# A nanobody against a Magnetovibrio chemoreceptor zinc-binding domain

A methionine, flanked on its helix by valine and leucine, lies in the middle of this site on the chemoreceptor zinc-binding domain-containing protein from Magnetovibrio. The binder is a nanobody (VHH) of 113 residues. All structures here are computed, and each verdict comes from a predicted score for the interface, with no affinity ever measured.

Target sequence: MIIWTGGPTRVIKGPFTMDFQIAVHWHMAWLKKMLADIQNPSKLKPEEIARDDLCEIGKWIHGEAVQYRELPEYQDLKNIHMELHKATSQAVVLAQAGKLSEAKKYLSLHGDFIETSKRLLDSCNRLIKKINQNTSV

Starting nanobody: QVQLVESGGGLVQPGRSLRLSCAASGYSFDIPFMAWYRQAPGKQRELVASILDDVLTDYADSVKGRFTISRDNGKNTVYLQMNSLKPEDTAVYYCNVVLPDYWGQGTQVTVSS

Numbering is sequential along each chain and follows no antibody scheme. At the start, the binder's CDR1 lies against target Val24, Met28 and Leu31, with Asp30 forming a salt bridge to target Lys32. CDR2 covers target Leu35, Lys104, Leu107 and Leu109, while CDR3 reaches across Met28 to the helix carrying Ile114. Every substitution is in the binder, and each step is made on and compared with the current lead, initially the starting nanobody.

Step 1. With p.Val98Leu and p.Leu99Met in CDR3, predicted affinity is lower. In the current lead, Val98 touches target Leu109, and Leu99 rests on target Met28, Ile114, Ser117, Lys118 and Leu121. Both replacements are hydrophobic but longer, which may disturb the fit. The variant has no reliable pose, and the two effects cannot be separated.

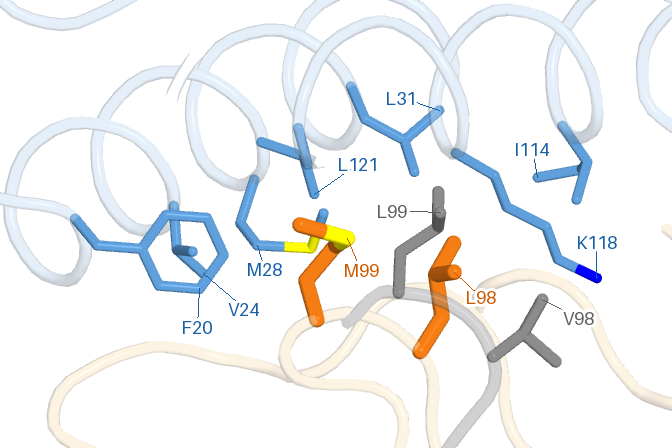
Substitutions p.Val98Leu and p.Leu99Met overlaid on the earlier pose near target Met28 and Ile114, with old side chains gray, new ones orange and target residues blue. Each close-up shows one of several predicted models, with close polar atoms joined by dashes; the text follows the consensus of the predictions, so the two can differ.

Step 2. The substitution p.Leu99Ile leaves predicted affinity about the same. Isoleucine keeps target Met28 and Ile114 but gives up Ser117, Lys118 and Leu121, suggesting that the first two supply much of the useful packing. It is not carried forward.

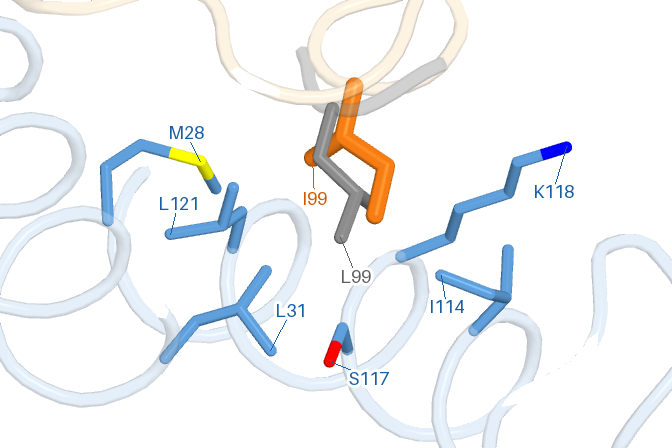
Substitution p.Leu99Ile among target Met28, Ile114 and Leu121.

Step 3. The p.Pro100Ser variant is a poorer predicted binder. Pro100 in CDR3 lies against target Val24, whereas serine finds no lasting partner. Binder Phe29 also leaves Val24, and new contacts from binder Phe33 to target Met28 and Leu31 and from binder Asp53 to target Lys32 do not compensate. Uncovering the nonpolar valine is a plausible cost.

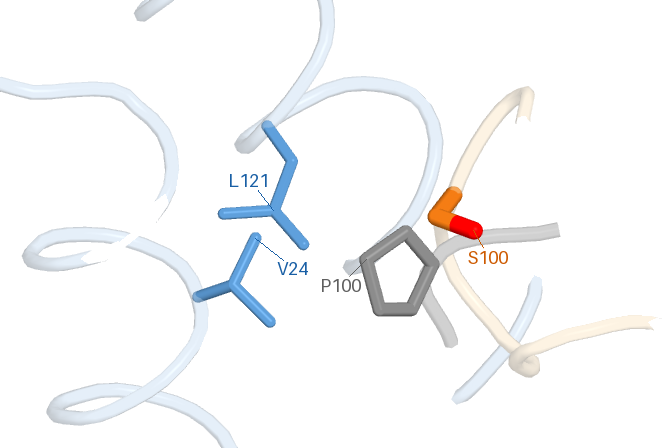
Substitution p.Pro100Ser with target Val24 and Leu121.

Step 4. In CDR1, p.Phe33Leu is level with the current lead by the score and is not kept. Phenylalanine contacts target Ser108, Leu109 and Ile114, and leucine retains the two hydrophobic partners. An aromatic ring appears unnecessary here.

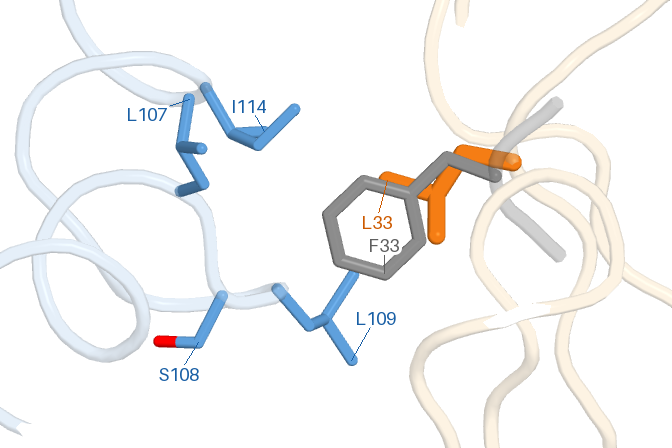
Substitution p.Phe33Leu beside target Ser108, Leu109 and Ile114.

Step 5. Predicted affinity decreases with p.Leu99Gln. Leucine's packing between the target helices gives way to an uncertain pose. Glutamine is similar in size, but its amide needs hydrogen-bond partners that target Met28, Ile114 and Leu121 are poorly suited to provide.

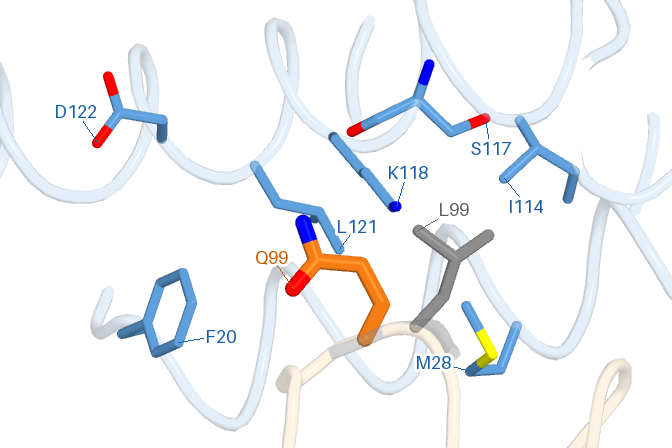
Substitution p.Leu99Gln overlaid on the earlier pose near target Met28, Ile114 and Leu121.

Step 6. Together, p.Leu52Pro and p.Leu99Tyr give a far poorer predicted binder. Leu52 in CDR2 normally covers target Leu35 and Leu107, and proline shortens that side chain while constraining the backbone. Tyrosine may be too bulky for the space at 99. No dependable pose emerges, and either substitution could be responsible.

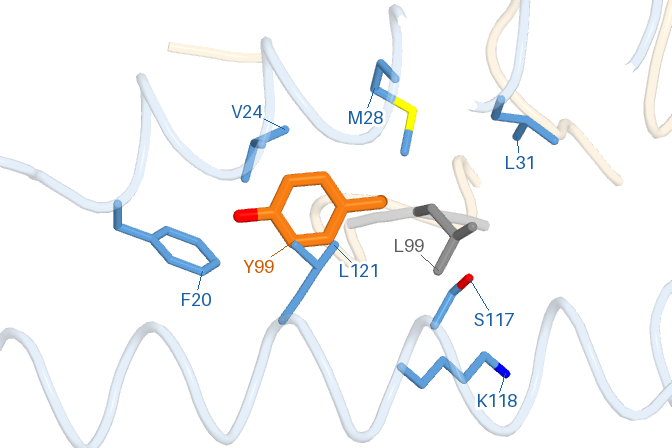
Substitution p.Leu99Tyr overlaid on the earlier pose near target Met28, Leu31 and Leu121.

Step 7. With p.Phe33Asn, predicted affinity is essentially unchanged, and the current lead stays. Asparagine only grazes target Met28, abandoning the phenylalanine's contacts with Ser108, Leu109 and Ile114. Binder Leu56 gains target Leu35, while binder Phe29 loses target Val24. The contacts do not readily explain why so much lost packing is tolerated.

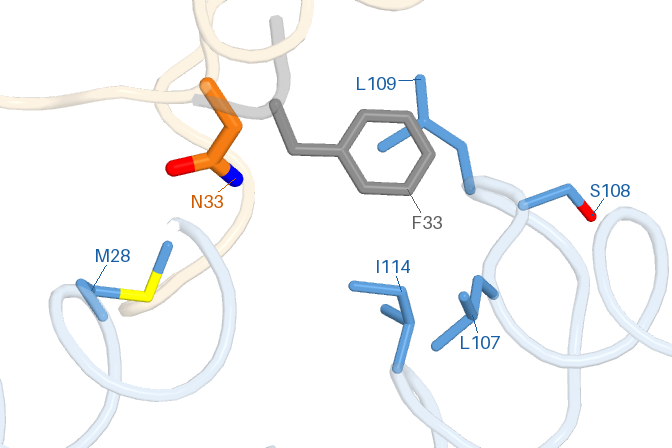
Substitution p.Phe33Asn with target Met28, Leu109 and Ile114.

Step 8. The CDR2 pair p.Ser50Ala and p.Asp53Leu is expected to reduce affinity greatly. Beforehand, Ser50 touches target Leu109 and Asp53 just brushes target Leu35. Afterwards, the binder cannot be placed with confidence. Both substitutions remove polar groups, but these modest contacts do not account for so large a drop.

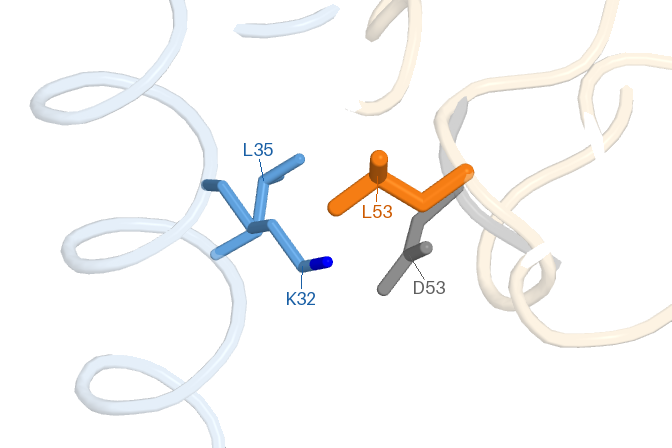
Substitution p.Asp53Leu overlaid on the earlier pose near target Lys32 and Leu35.

Step 9. Predicted affinity is much lower with p.Leu99Ser, which yields no reliable pose. Serine is both small and polar, so it probably cannot cover the surface that leucine occupies between target Met28, Ile114 and Leu121. The penalty exceeds that for glutamine, suggesting that size matters alongside hydrophobicity.

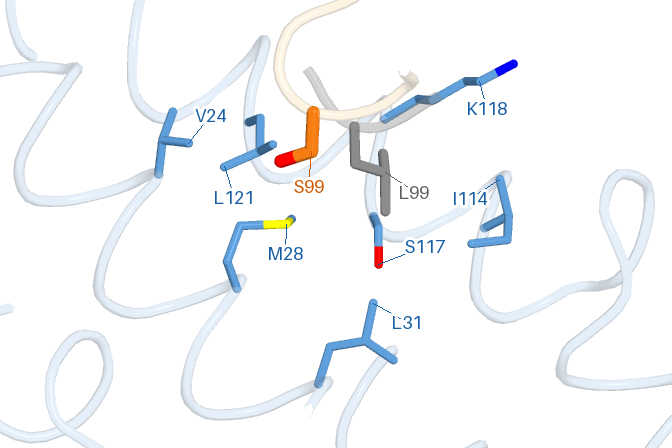
Substitution p.Leu99Ser overlaid on the earlier pose near target Met28, Ile114 and Leu121.

Step 10. The substitution p.Asp53Gly makes no real difference to predicted affinity and is set aside. Old and new residues alike only skim target Leu35. The aspartate seems dispensable in this pose, so its removal alone is unlikely to explain step 8.

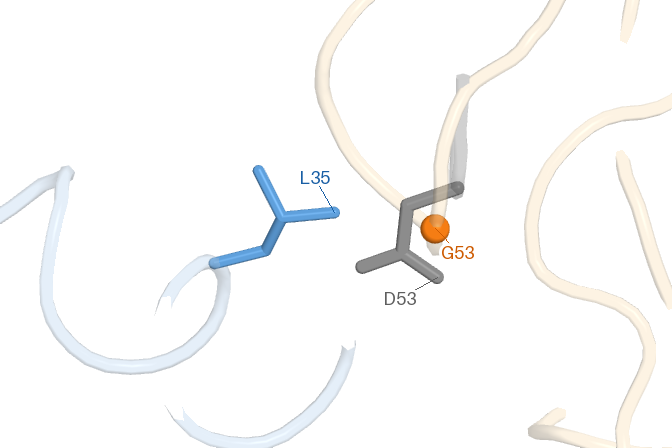
Substitution p.Asp53Gly beside target Leu35.

Step 11. Predicted affinity increases with p.Val98Pro, and this variant becomes the current lead. Proline keeps valine's contact with target Leu109 and adds Ile114. Its compact nonpolar ring suits those side chains, and it may also steady the CDR3 backbone next to binder Leu99.

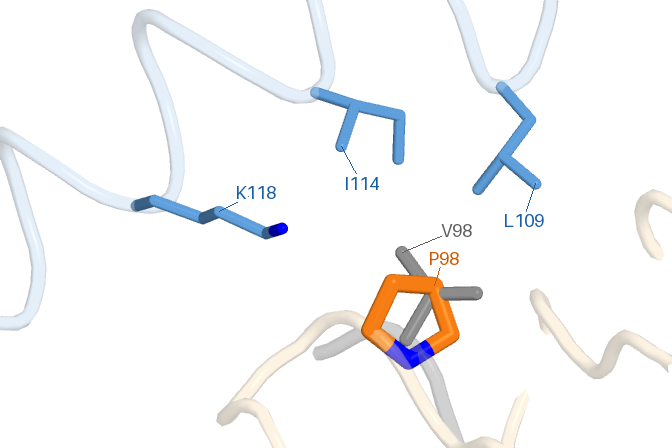
Substitution p.Val98Pro with target Leu109, Ile114 and Lys118.

Step 12. A variant carrying p.Ser50Pro and p.Leu56Pro is markedly inferior by the score. Position 50 still touches target Leu109, but Pro56 makes no stable contact, whereas leucine reaches target Lys104 and Leu107. The lost packing may contribute, as may strain from two prolines in the CDR2 hairpin.

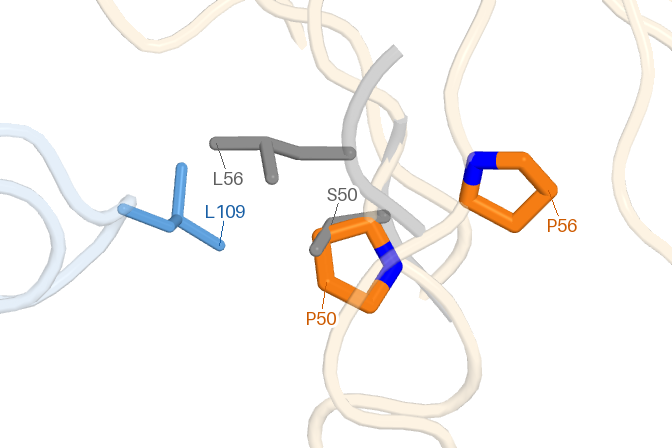
Substitutions p.Ser50Pro and p.Leu56Pro near target Leu109, with the old binder overlaid on the new pose.

Step 13. Combining p.Leu99Ile and p.Pro100Thr gives a better predicted binder, which takes over as the current lead. The pose shifts. Ile99 retains target Met28, Ile114 and Ser117, drops Lys118, and adds the more hydrophobic Leu31 and Leu121. Thr100 loses proline's contact with target Phe20 but holds Val24, perhaps through the methyl group that serine lacks.

In CDR1, the backbone at Gly26 and both the backbone and side chain of Ser28 now form hydrogen bonds to target Gln21. The salt bridge from binder Asp30 to target Lys32 disappears, as do the contacts of binder Phe29 with target Met28 and binder Pro32 with target Leu31. Isoleucine alone was neutral in step 2, but that design lacked Pro98, so the gain belongs to the pair.

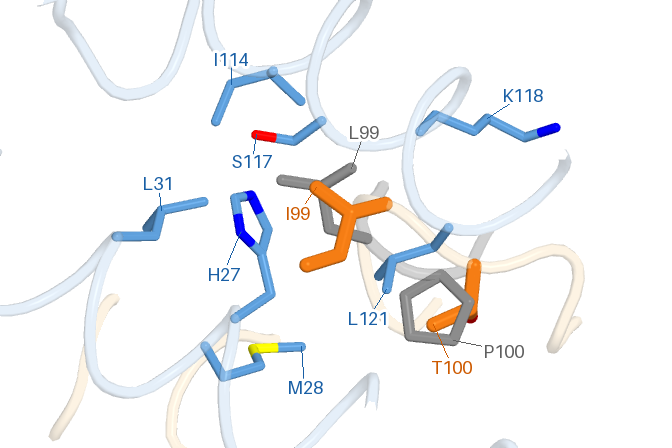
Substitutions p.Leu99Ile and p.Pro100Thr with target Met28, Leu31, Ile114 and Leu121.

Step 14. With p.Leu52Met, predicted affinity decreases sharply. Leucine now spans target Lys32, Leu35 and Leu109, while methionine keeps only Leu35. Binder Leu47 picks up Leu109, but binder Leu56 loses it, and hydrogen bonds from binder Ser28 to target Gln21 and binder Asp58 to target His110 vanish. Leucine's branched shape may help seat the whole interface.

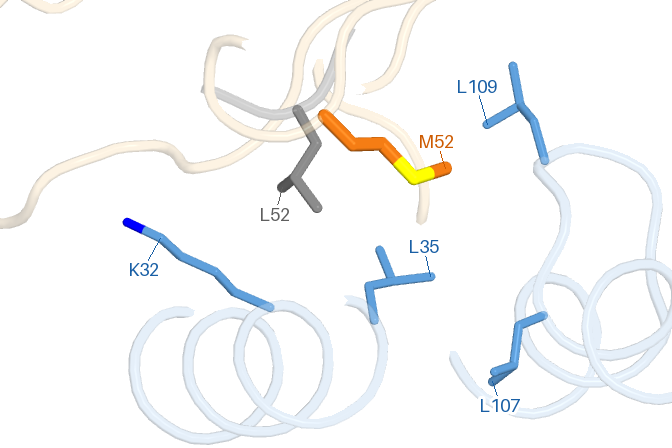
Substitution p.Leu52Met among target Lys32, Leu35 and Leu109.

Step 15. Making p.Leu56Tyr and p.Asp58Ile together produces a much poorer predicted binder with no trustworthy pose. In the current lead, both CDR2 residues contact target Leu109, and Asp58 hydrogen-bonds to target His110. An isoleucine side chain cannot make that bond, and tyrosine may crowd the target loop, though neither effect is isolated.

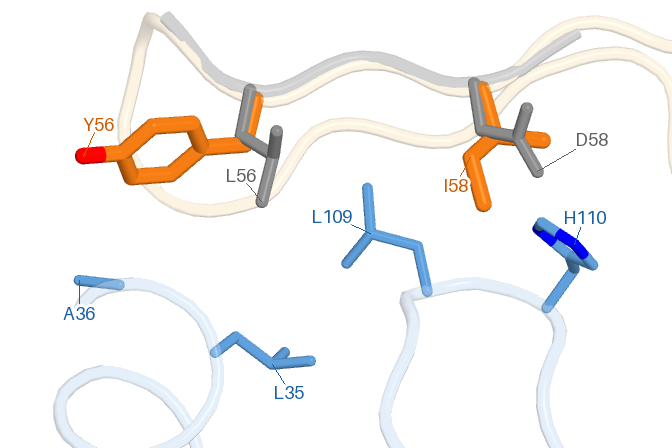
Substitutions p.Leu56Tyr and p.Asp58Ile overlaid on the earlier pose near target Leu109 and His110.

Step 16. For p.Thr57Pro with p.Ile99Gly, predicted affinity is far lower and the pose is unresolved. Thr57 has only a glancing contact with target Leu109, whereas glycine removes the entire side chain lodged among target Met28, Leu31, Ile114, Ser117 and Leu121. That loss is the likelier cause given step 9, although proline could also distort CDR2.

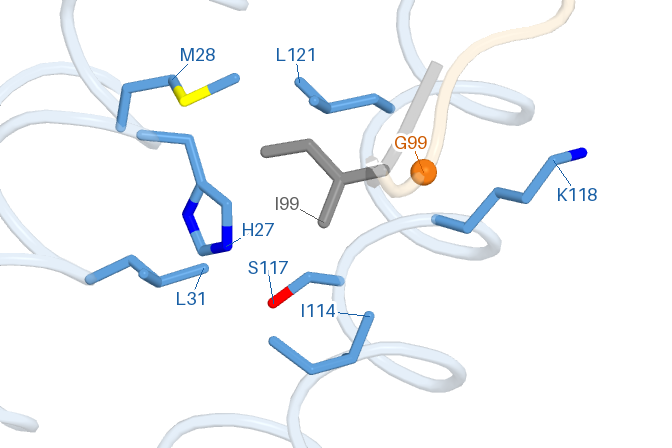
Substitution p.Ile99Gly overlaid on the earlier pose near target Met28, Leu31 and Leu121.

Step 17. The substitution p.Phe33Arg is expected to reduce affinity substantially. Phenylalanine here lies against target Met28, Leu109 and Ile114, and the arginine variant has no convincing pose. Since leucine and asparagine are tolerated in the starting design, a long, charged side chain among nonpolar neighbors is a likelier problem than losing the ring. The shifted pose may also be less forgiving.

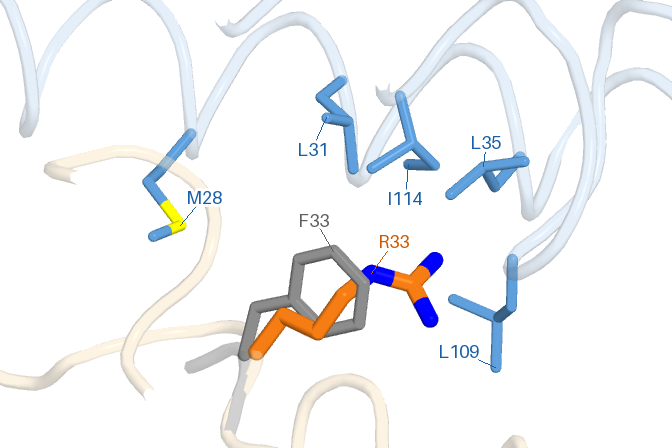
Substitution p.Phe33Arg overlaid on the earlier pose near target Met28, Leu109 and Ile114.

Step 18. With p.Ile99Met and p.Tyr102Glu, predicted affinity holds roughly steady, and the current lead is retained. Methionine keeps target Met28, Leu31 and Ser117, trading Ile114 and Leu121 for His27 and Lys118. Glu102 gives up tyrosine's contact with target Phe20, while binder Ile31 gains target Met28 and binder Leu52 gains target Leu31. These gains and losses may cancel.

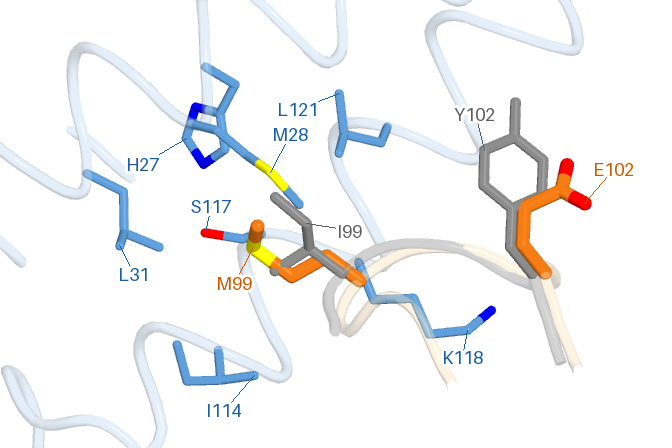
Substitutions p.Ile99Met and p.Tyr102Glu with target His27, Met28, Leu31 and Lys118.

## The resulting design

The best design is the one from step 13, carrying p.Val98Pro, p.Leu99Ile and p.Pro100Thr. It is a far better predicted binder than the start, although its modelled interface is only moderately confident.

Final nanobody: QVQLVESGGGLVQPGRSLRLSCAASGYSFDIPFMAWYRQAPGKQRELVASILDDVLTDYADSVKGRFTISRDNGKNTVYLQMNSLKPEDTAVYYCNVPITDYWGQGTQVTVSS

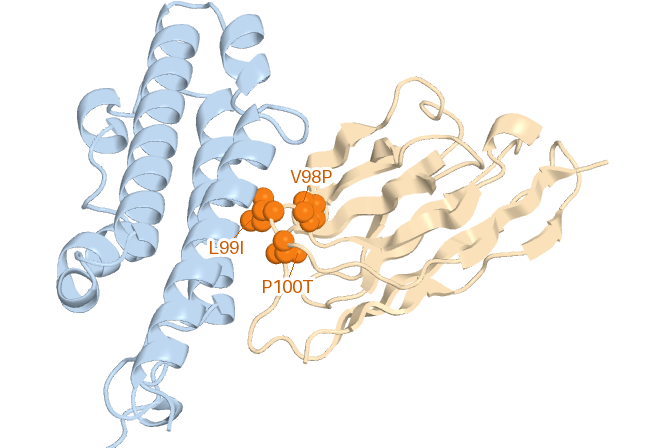
The whole final complex, with the target pale blue, the binder pale orange and side chains that differ from the start as orange spheres.

## What this target wants from a binder

The predictions favor a medium-sized hydrophobic side chain at binder position 99, reaching target Met28, Leu31, Ile114 and Leu121. Isoleucine and leucine serve, and methionine is tolerated in one combination. Beside it, they favor proline at 98 and a residue at 100 that covers target Val24, such as threonine paired with Ile99.

In CDR2, they favor keeping Leu52 against target Leu35 and Leu109. Leu56 and Asp58, at target Leu109 and His110, also appear worth keeping, though they are changed only in pairs. Position 33 accepts several uncharged side chains in the starting pose. Around the edge, the final model has hydrogen bonds from CDR1 to target Gln21 and salt bridges from binder Asp53 to target Lys32 and binder Asp101 to target Lys118, though Asp101 also sits near the like charge of target Asp122. Their individual value in this pose is untested.

The predictions argue against polar or very small residues at 99, serine at 100, arginine at 33 and methionine at 52. Every variant with a new CDR2 proline also fares badly, though always alongside another substitution.